User: The target is a glyoxalase/fosfomycin resistance/dioxygenase domain-containing protein: MTTRLNPYLSFRGNAREAMTKYHAVFGGDLDLAPFSMFDMPVDEAEKEWVMHGFLKTAAGHTLMGADVPSSMDLPPNGVVALTGDEPDVVRGWWDALAENGTIEVPLNQAPWGDFFGEVTDEFGIRWMVDFGDPQT
The starting binder is a nanobody: EVQLVESGGGLVQAGGSLRLSCAASGFSSEVVWDGWYRQAPGKQRVVVASINPAGITLYANSVKGRFTISRDNAKNTVYLQMNSLKPEDTAVYYCARTDYDDSVYKKSWGQGTQVTVSS

Folding the sequences together gives this model.
């Protein structure tokens, strides 16, 4: 066990689908626990919503996600940045996340050499990629 | 292992208030949820309120608007503020914590604290 910084993504009933997609995109190990697993006081329709989701990606990153019951306001998600010096890997992630999503900034090479793009995926999560020359 | 110790129970008149505390000590991995449960005489233990690290709170319908769960991370303590108490709130109240480590979820319980609401 190590100390980590984890994005914690909030969803309204579709966290299982979203986290399953991210597992397919990033690889690794996915754990999902529904509210019913711990007898949580949610409405009947929400018992199988995801209380806790934890993805340890093949690259060793960690990503958390959960559904917010209808009794609570949905907190905003931030932008998750994917960066690195493995262009084919990051481009593959972009292609998969952009599937059925909305391109906010098209993936193009910037004047300084990095490829940059931003997409909102089909689950409403905003992703940014920045990968490029080993000038860093 | 985490150890949970409840306090703050007692005898109170209907309409009164009590504040329960659940002090956690020992090793705790990723906390998934903390919660309060209660068990009335002859009844099953049922969930009353839950809170996660992001501050999402959930309440049983019987206590909504009257009870408030909160957490003080610096003290590793979870609270249950109980207002407008009714005789039907009489029960042993238990604190519970669910931790997650390496694909394993573990639930820990306190020993309970008695709350008695007299009319």
Where do they meet?

Advisor: The site combines target strands bearing D29, D31, M51, H52, F54 and M64, a helix bearing F35 and F38, and loops around P41 and M72. All three binder CDRs and some framework residues make contact. Numbering is sequential along each chain, with no antibody scheme. However plausible they seem, all structures and binding effects here are computed, not measured.

User: The first step is F27V+Y100T+K107I. What does it do?

Advisor: Binder Y100, in CDR3, hydrogen-bonds to target D31 and lies against H52 and F54. K107 grazes target F38, and F27 has no lasting contact. Predicted binding is weaker. T100 only brushes D31 and H52, while V27 and I107 hold nothing. Losing the tyrosine is the likeliest cause.

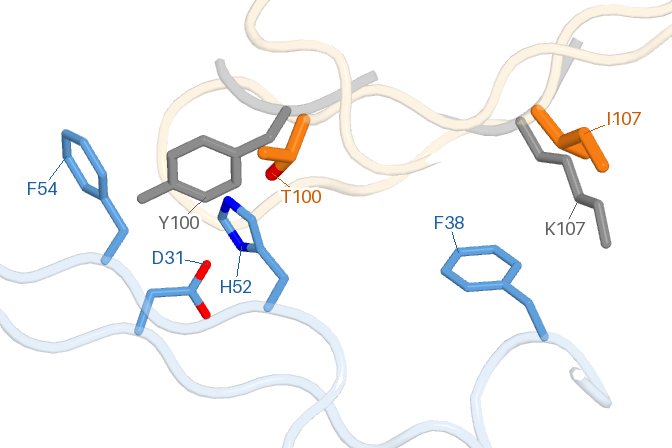
Y100T and K107I appear near target D31, F38, H52 and F54, with old side chains gray, new ones orange and target residues blue. Here and below, any dashes link polar atoms that lie close in one sampled model; the text counts only contacts that most of the models share.

User: What about F27R+L58Y+Y59R?

Advisor: In CDR2, L58 nestles among target F35, M40, P41, V42 and P69, while Y59 skims P41. The calculation disfavors this step. Y58 loses F35 and M40, and neither arginine adds a contact, suggesting that leucine fits this hydrophobic patch better.

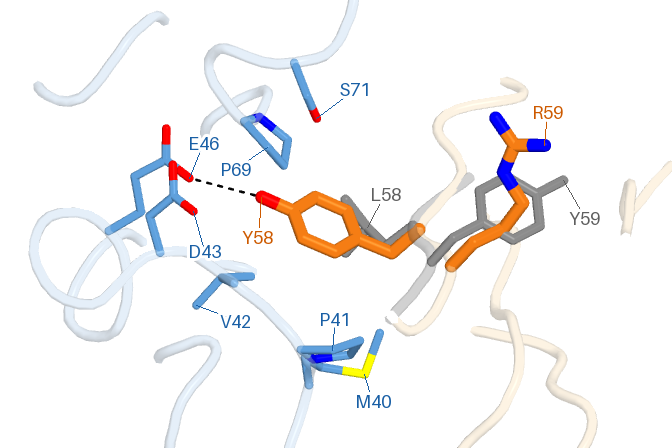
L58Y and Y59R are shown with target M40, P41, V42 and P69.

User: How does D101Y+Y105V fare?

Advisor: Both mutations are in CDR3. D101 has no regular partner, but Y105 contacts target A33, M37 and F38 and hydrogen-bonds to H52. The pair is predicted to be very damaging. No reliable binding arrangement emerges, so new contacts are unknown. Valine may be too short to link strand and helix as tyrosine does.

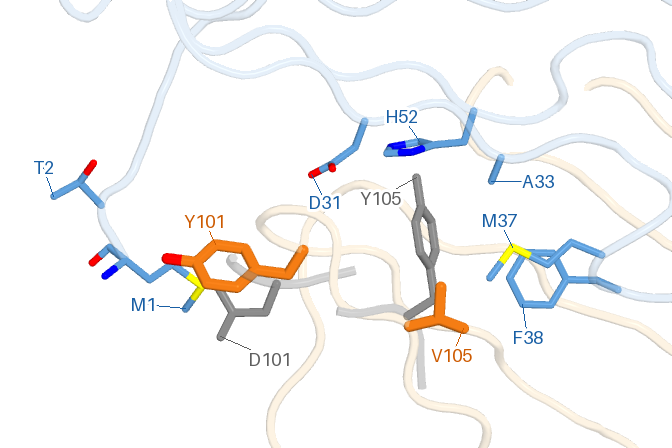
D101Y+Y105V is overlaid on the incumbent's pose beside target D31, A33, M37, F38 and H52.

User: And F27R+Y105M?

Advisor: This replaces the same tyrosine, along with the noncontacting F27 in CDR1. The modelled interaction gets much weaker, again without a trustworthy pose. Neither step isolates Y105, but together they suggest that hydrophobic bulk cannot replace its ring and hydroxyl.

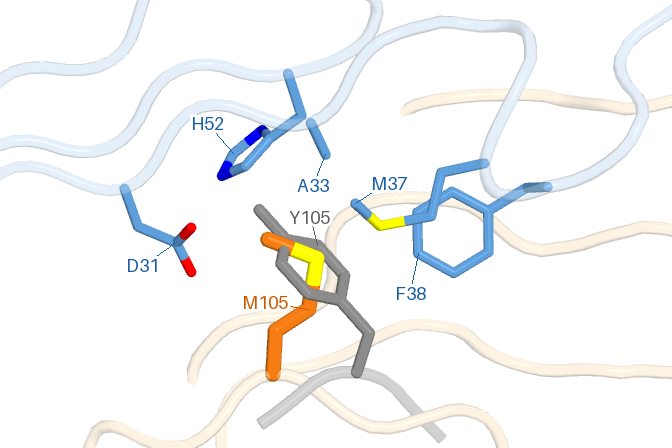
Y105M is shown with target D31, A33, M37, F38 and H52.

User: What happens with T98I+S103R?

Advisor: In CDR3, T98 rests against target F38, and S103 hydrogen-bonds to target D31. Predicted binding is stronger, and this becomes the incumbent. R103 forms salt bridges with target D29 and D31, I98 keeps F38, and binder K107 now settles against that ring too. A long cation plausibly suits the paired acids, though the more hydrophobic isoleucine may also contribute.

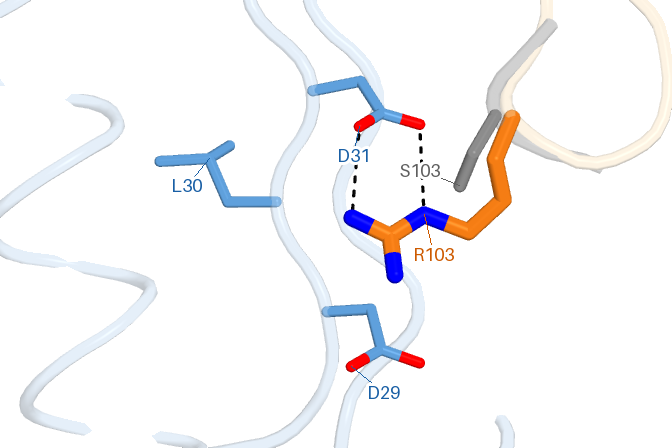
S103R appears beside target D29, L30 and D31.

User: How about V32P+K106Q?

Advisor: V32, in CDR1, touches target H52, while K106, in CDR3, has no stable contact. The calculation favors the pair, so both carry forward. P32 loses H52 and Q106 grazes target F38. Nearby, binder V31 gains target Y8 and M64, and binder E30's hydrogen bond to H52 becomes a backbone one. Proline may help by reshaping CDR1.

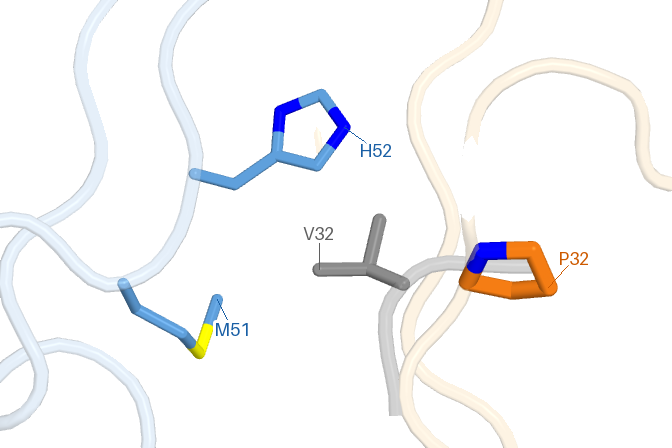
V32P is shown with target M51 and H52.

User: What does E30Y+T57A do?

Advisor: E30, in CDR1, has that backbone bond, a salt bridge to target R4 and contact with F54. T57, in CDR2, skims target S71 and M72. This step is expected to hurt. Y30 lies against target H52 and M64, and A57 brushes M72. Losing the salt bridge and binder V31's contacts may outweigh the new packing.

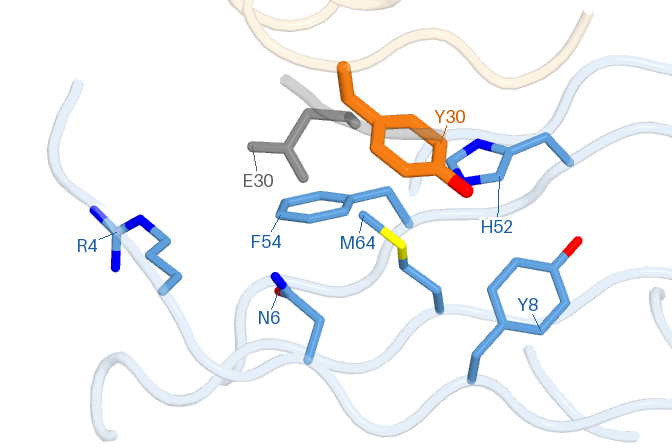
E30Y appears among target R4, Y8, H52, F54 and M64.

User: And I98P+R103S+K107A?

Advisor: Binder I98 contacts target F38 and M40, R103 pairs with the two aspartates, and K107 leans on F38. Predicted binding is far weaker. The binder cannot be placed reliably. Shortening these side chains could cost both packing and charge pairing, and proline might distort the base of CDR3.

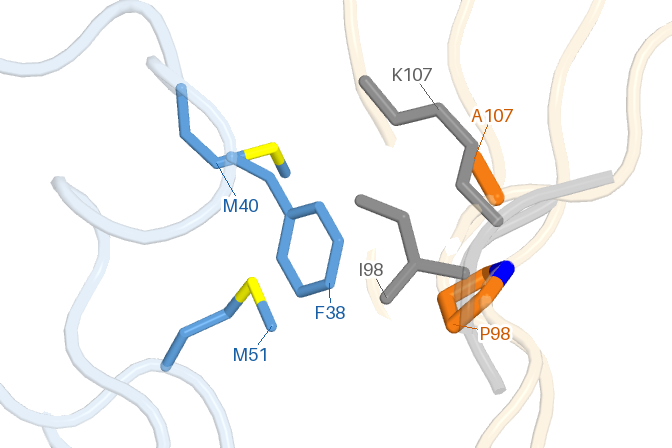
I98P and K107A are overlaid on the incumbent's pose near target F38, M40 and M51.

User: What comes of V31W+I98V+Y100F?

Advisor: Binder V31 touches target Y8 and M64, I98 spans F38 and M40, and Y100 hydrogen-bonds to D31. The modelled interaction gets weaker. W31 adds target H52, but V98 loses M40, F100 keeps its packing without the hydrogen bond, and binder E30 loses its hold on H52 and F54. Any of these losses could be responsible.

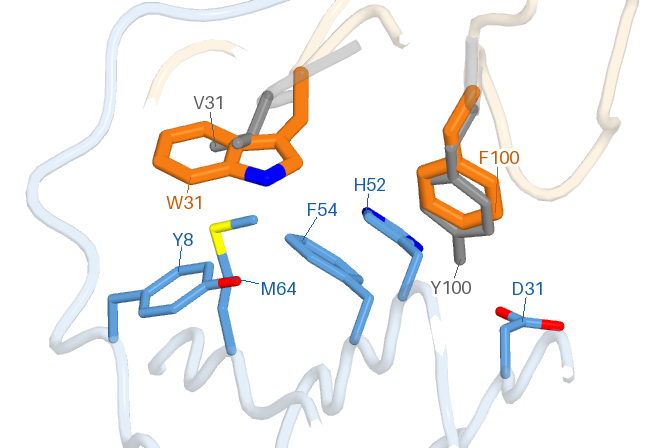
Y100F and V31W are shown with target Y8, D31, H52, F54 and M64.

User: What about E30Y+I56G+K107R?

Advisor: Binder E30 engages target R4, H52 and F54, I56 in CDR2 contacts P69 and M72, and K107 rests on F38. The combination is predicted to be advantageous and becomes the incumbent. R107 and the binder's framework Y37 both hydrogen-bond to the F38 backbone. G56 only grazes M72, which binder W33 now reaches. Y30 again meets H52 and M64, and binder P32 gains H52. Since E30Y and the Y37 bond also occur in a disfavored step, arginine's extra bond or the room left by glycine may make the difference.

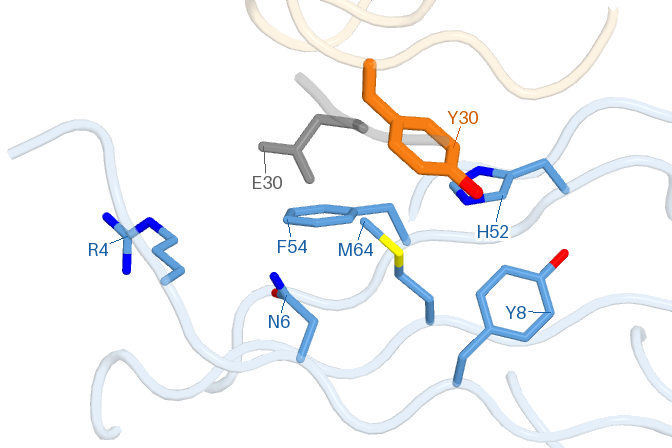
E30Y is drawn with target R4, Y8, H52, F54 and M64.

User: How does Y30S+S50I+L58M fare?

Advisor: Binder Y30 covers target H52 and M64. In CDR2, S50 skims target M40 and P41, while L58 contacts P41, V42, P69 and M72. The calculation strongly disfavors this step. I50 meets M40 and P41 more fully, but S30 only brushes M64, M58 retains just M72, and binder Y37 loses its hydrogen bond. Thinner packing at two patches probably outweighs the gain.

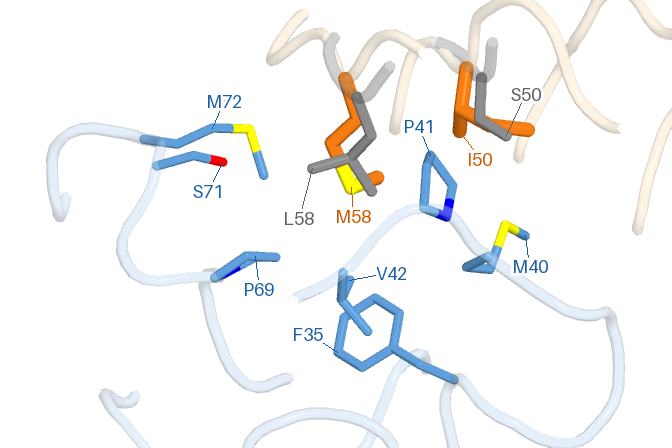
L58M and S50I appear with target M40, P41, V42, P69 and M72.

User: And W33F+R103S+Q106T?

Advisor: W33, in CDR1, sits among target F35, M40, M51 and M72. Binder R103 holds both salt bridges, and Q106 grazes target F38. These mutations are expected to hurt badly. F33 keeps only M51, S103 has just a hydrogen bond to D31, and T106 remains marginal. The smaller ring probably underfills the methionine-rich patch, compounding the lost charge.

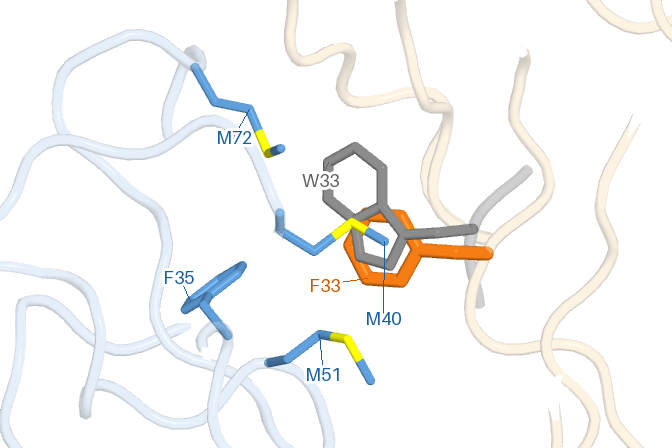
W33F is shown among target F35, M40, M51 and M72.

User: What does T57A+D99E+D102E do?

Advisor: Binder T57 lightly touches target S71 and M72, and neither CDR3 aspartate has a lasting contact. Predicted binding is about the same, so the incumbent stays. A57 brushes M72 and the glutamates find no partner, although binder L58 loses target V42. These mild changes are probably tolerated because they are peripheral.

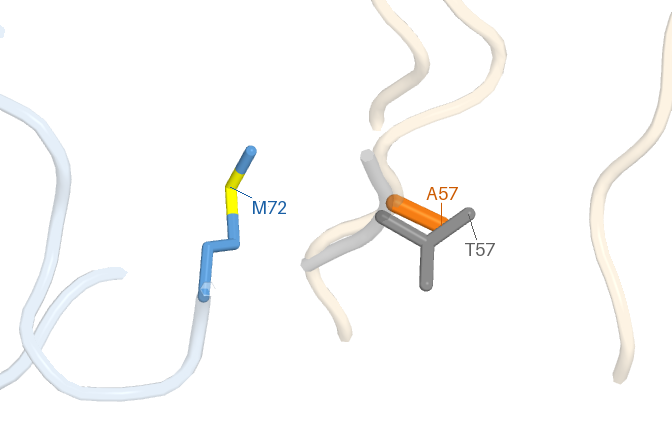
T57A appears beside target M72.

User: How about Y30D+P32V+R103S?

Advisor: Binder Y30 and P32 share target H52, Y30 also covers M64, and R103 bridges D29 and D31. The modelled interaction gets weaker. D30 forms a salt bridge with target R4 and V32 touches M51 and H52, but S103 keeps only a hydrogen bond to D31. Every step containing R103S is disfavored, which points to the arginine's value without isolating it.

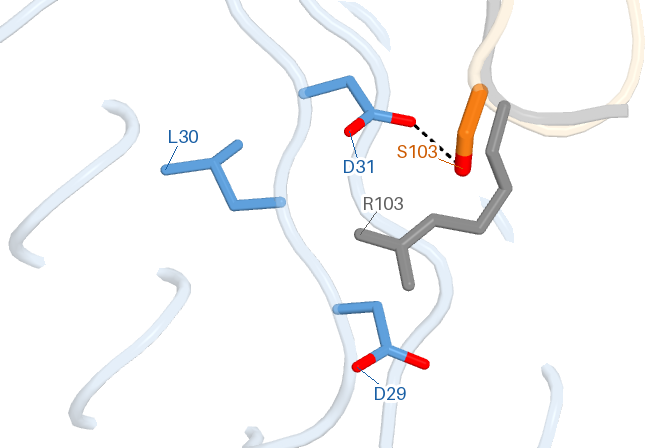
R103S is shown with target D29, L30 and D31.

User: What happens with T57F+Y100M?

Advisor: Binder T57 skims target S71 and M72, while Y100 hydrogen-bonds to D31 and rests on F54. The pair is predicted to be damaging. F57 merely grazes M72, and M100 keeps F54 alone. Like threonine and phenylalanine here, methionine makes no hydrogen bond to D31, a plausible shared cost.

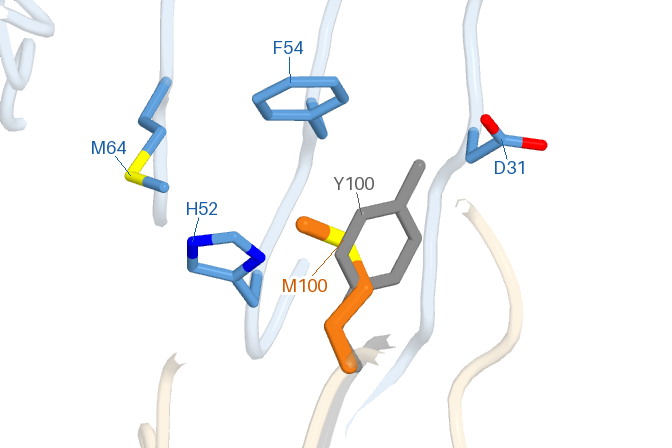
Y100M appears with target D31, H52, F54 and M64.

User: And Y100L+Y105S+R107I?

Advisor: These binder residues hydrogen-bond to target D31, H52 and the F38 backbone, respectively, and Y105 also lies along target D31, L32, A33 and F38. Predicted binding is much weaker. L100 shifts to target M51 and H52, while S105 and I107 touch only F38. All three lose their hydrogen bonds, which likely loosens CDR3's grip.

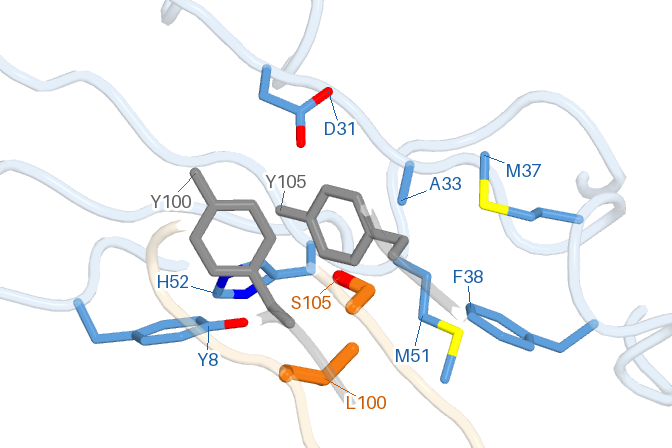
Y105S and Y100L are shown with target D31, A33, F38, M51 and H52.

User: Which design is best overall?

Advisor: The one carrying E30Y+V32P+I56G+T98I+S103R+K106Q+K107R. Its interface is modelled with confidence, and its predicted binding is far stronger than the starting design's.

Its sequence is: EVQLVESGGGLVQAGGSLRLSCAASGFSSYVPWDGWYRQAPGKQRVVVASINPAGGTLYANSVKGRFTISRDNAKNTVYLQMNSLKPEDTAVYYCARIDYDDRVYQRSWGQGTQVTVSS

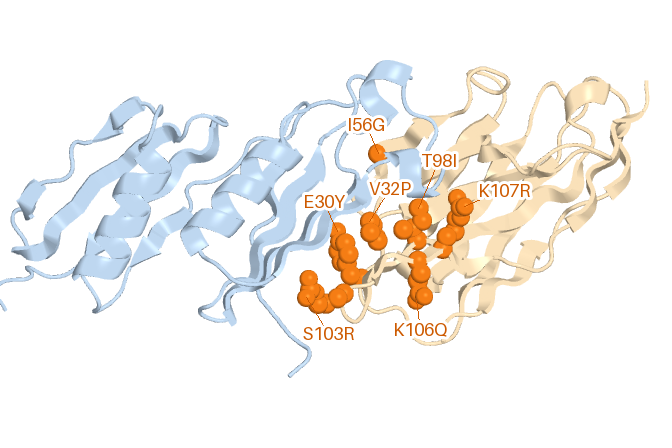
The final complex has the target in pale blue and the binder in pale orange, with side chains that differ from the start as orange spheres.

User: What does this target want from a binder?

Advisor: Because the mutations come in groups, individual roles remain inferences. In CDR3, the predictions favor tyrosines at 100 and 105, whose rings cover the target strands while hydrogen-bonding to D31 and H52. They also favor a long positive side chain at 103, opposite target D29 and D31. Around target F38, they favor hydrophobic isoleucine at 98 and an arginine at 107 that reaches the backbone.

Elsewhere, they favor a large aromatic, tryptophan, at 33 among the target's methionines, and leucine at 58 against target P41, V42 and P69. Binder Y30 appears to depend on context, P32 and G56 may help through loop shape, and mild changes at 57, 99 and 102 seem tolerated. The predictions argue against shrinking the central aromatics, removing the hydroxyl at 100 or the charge at 103, replacing L58, or placing proline at 98.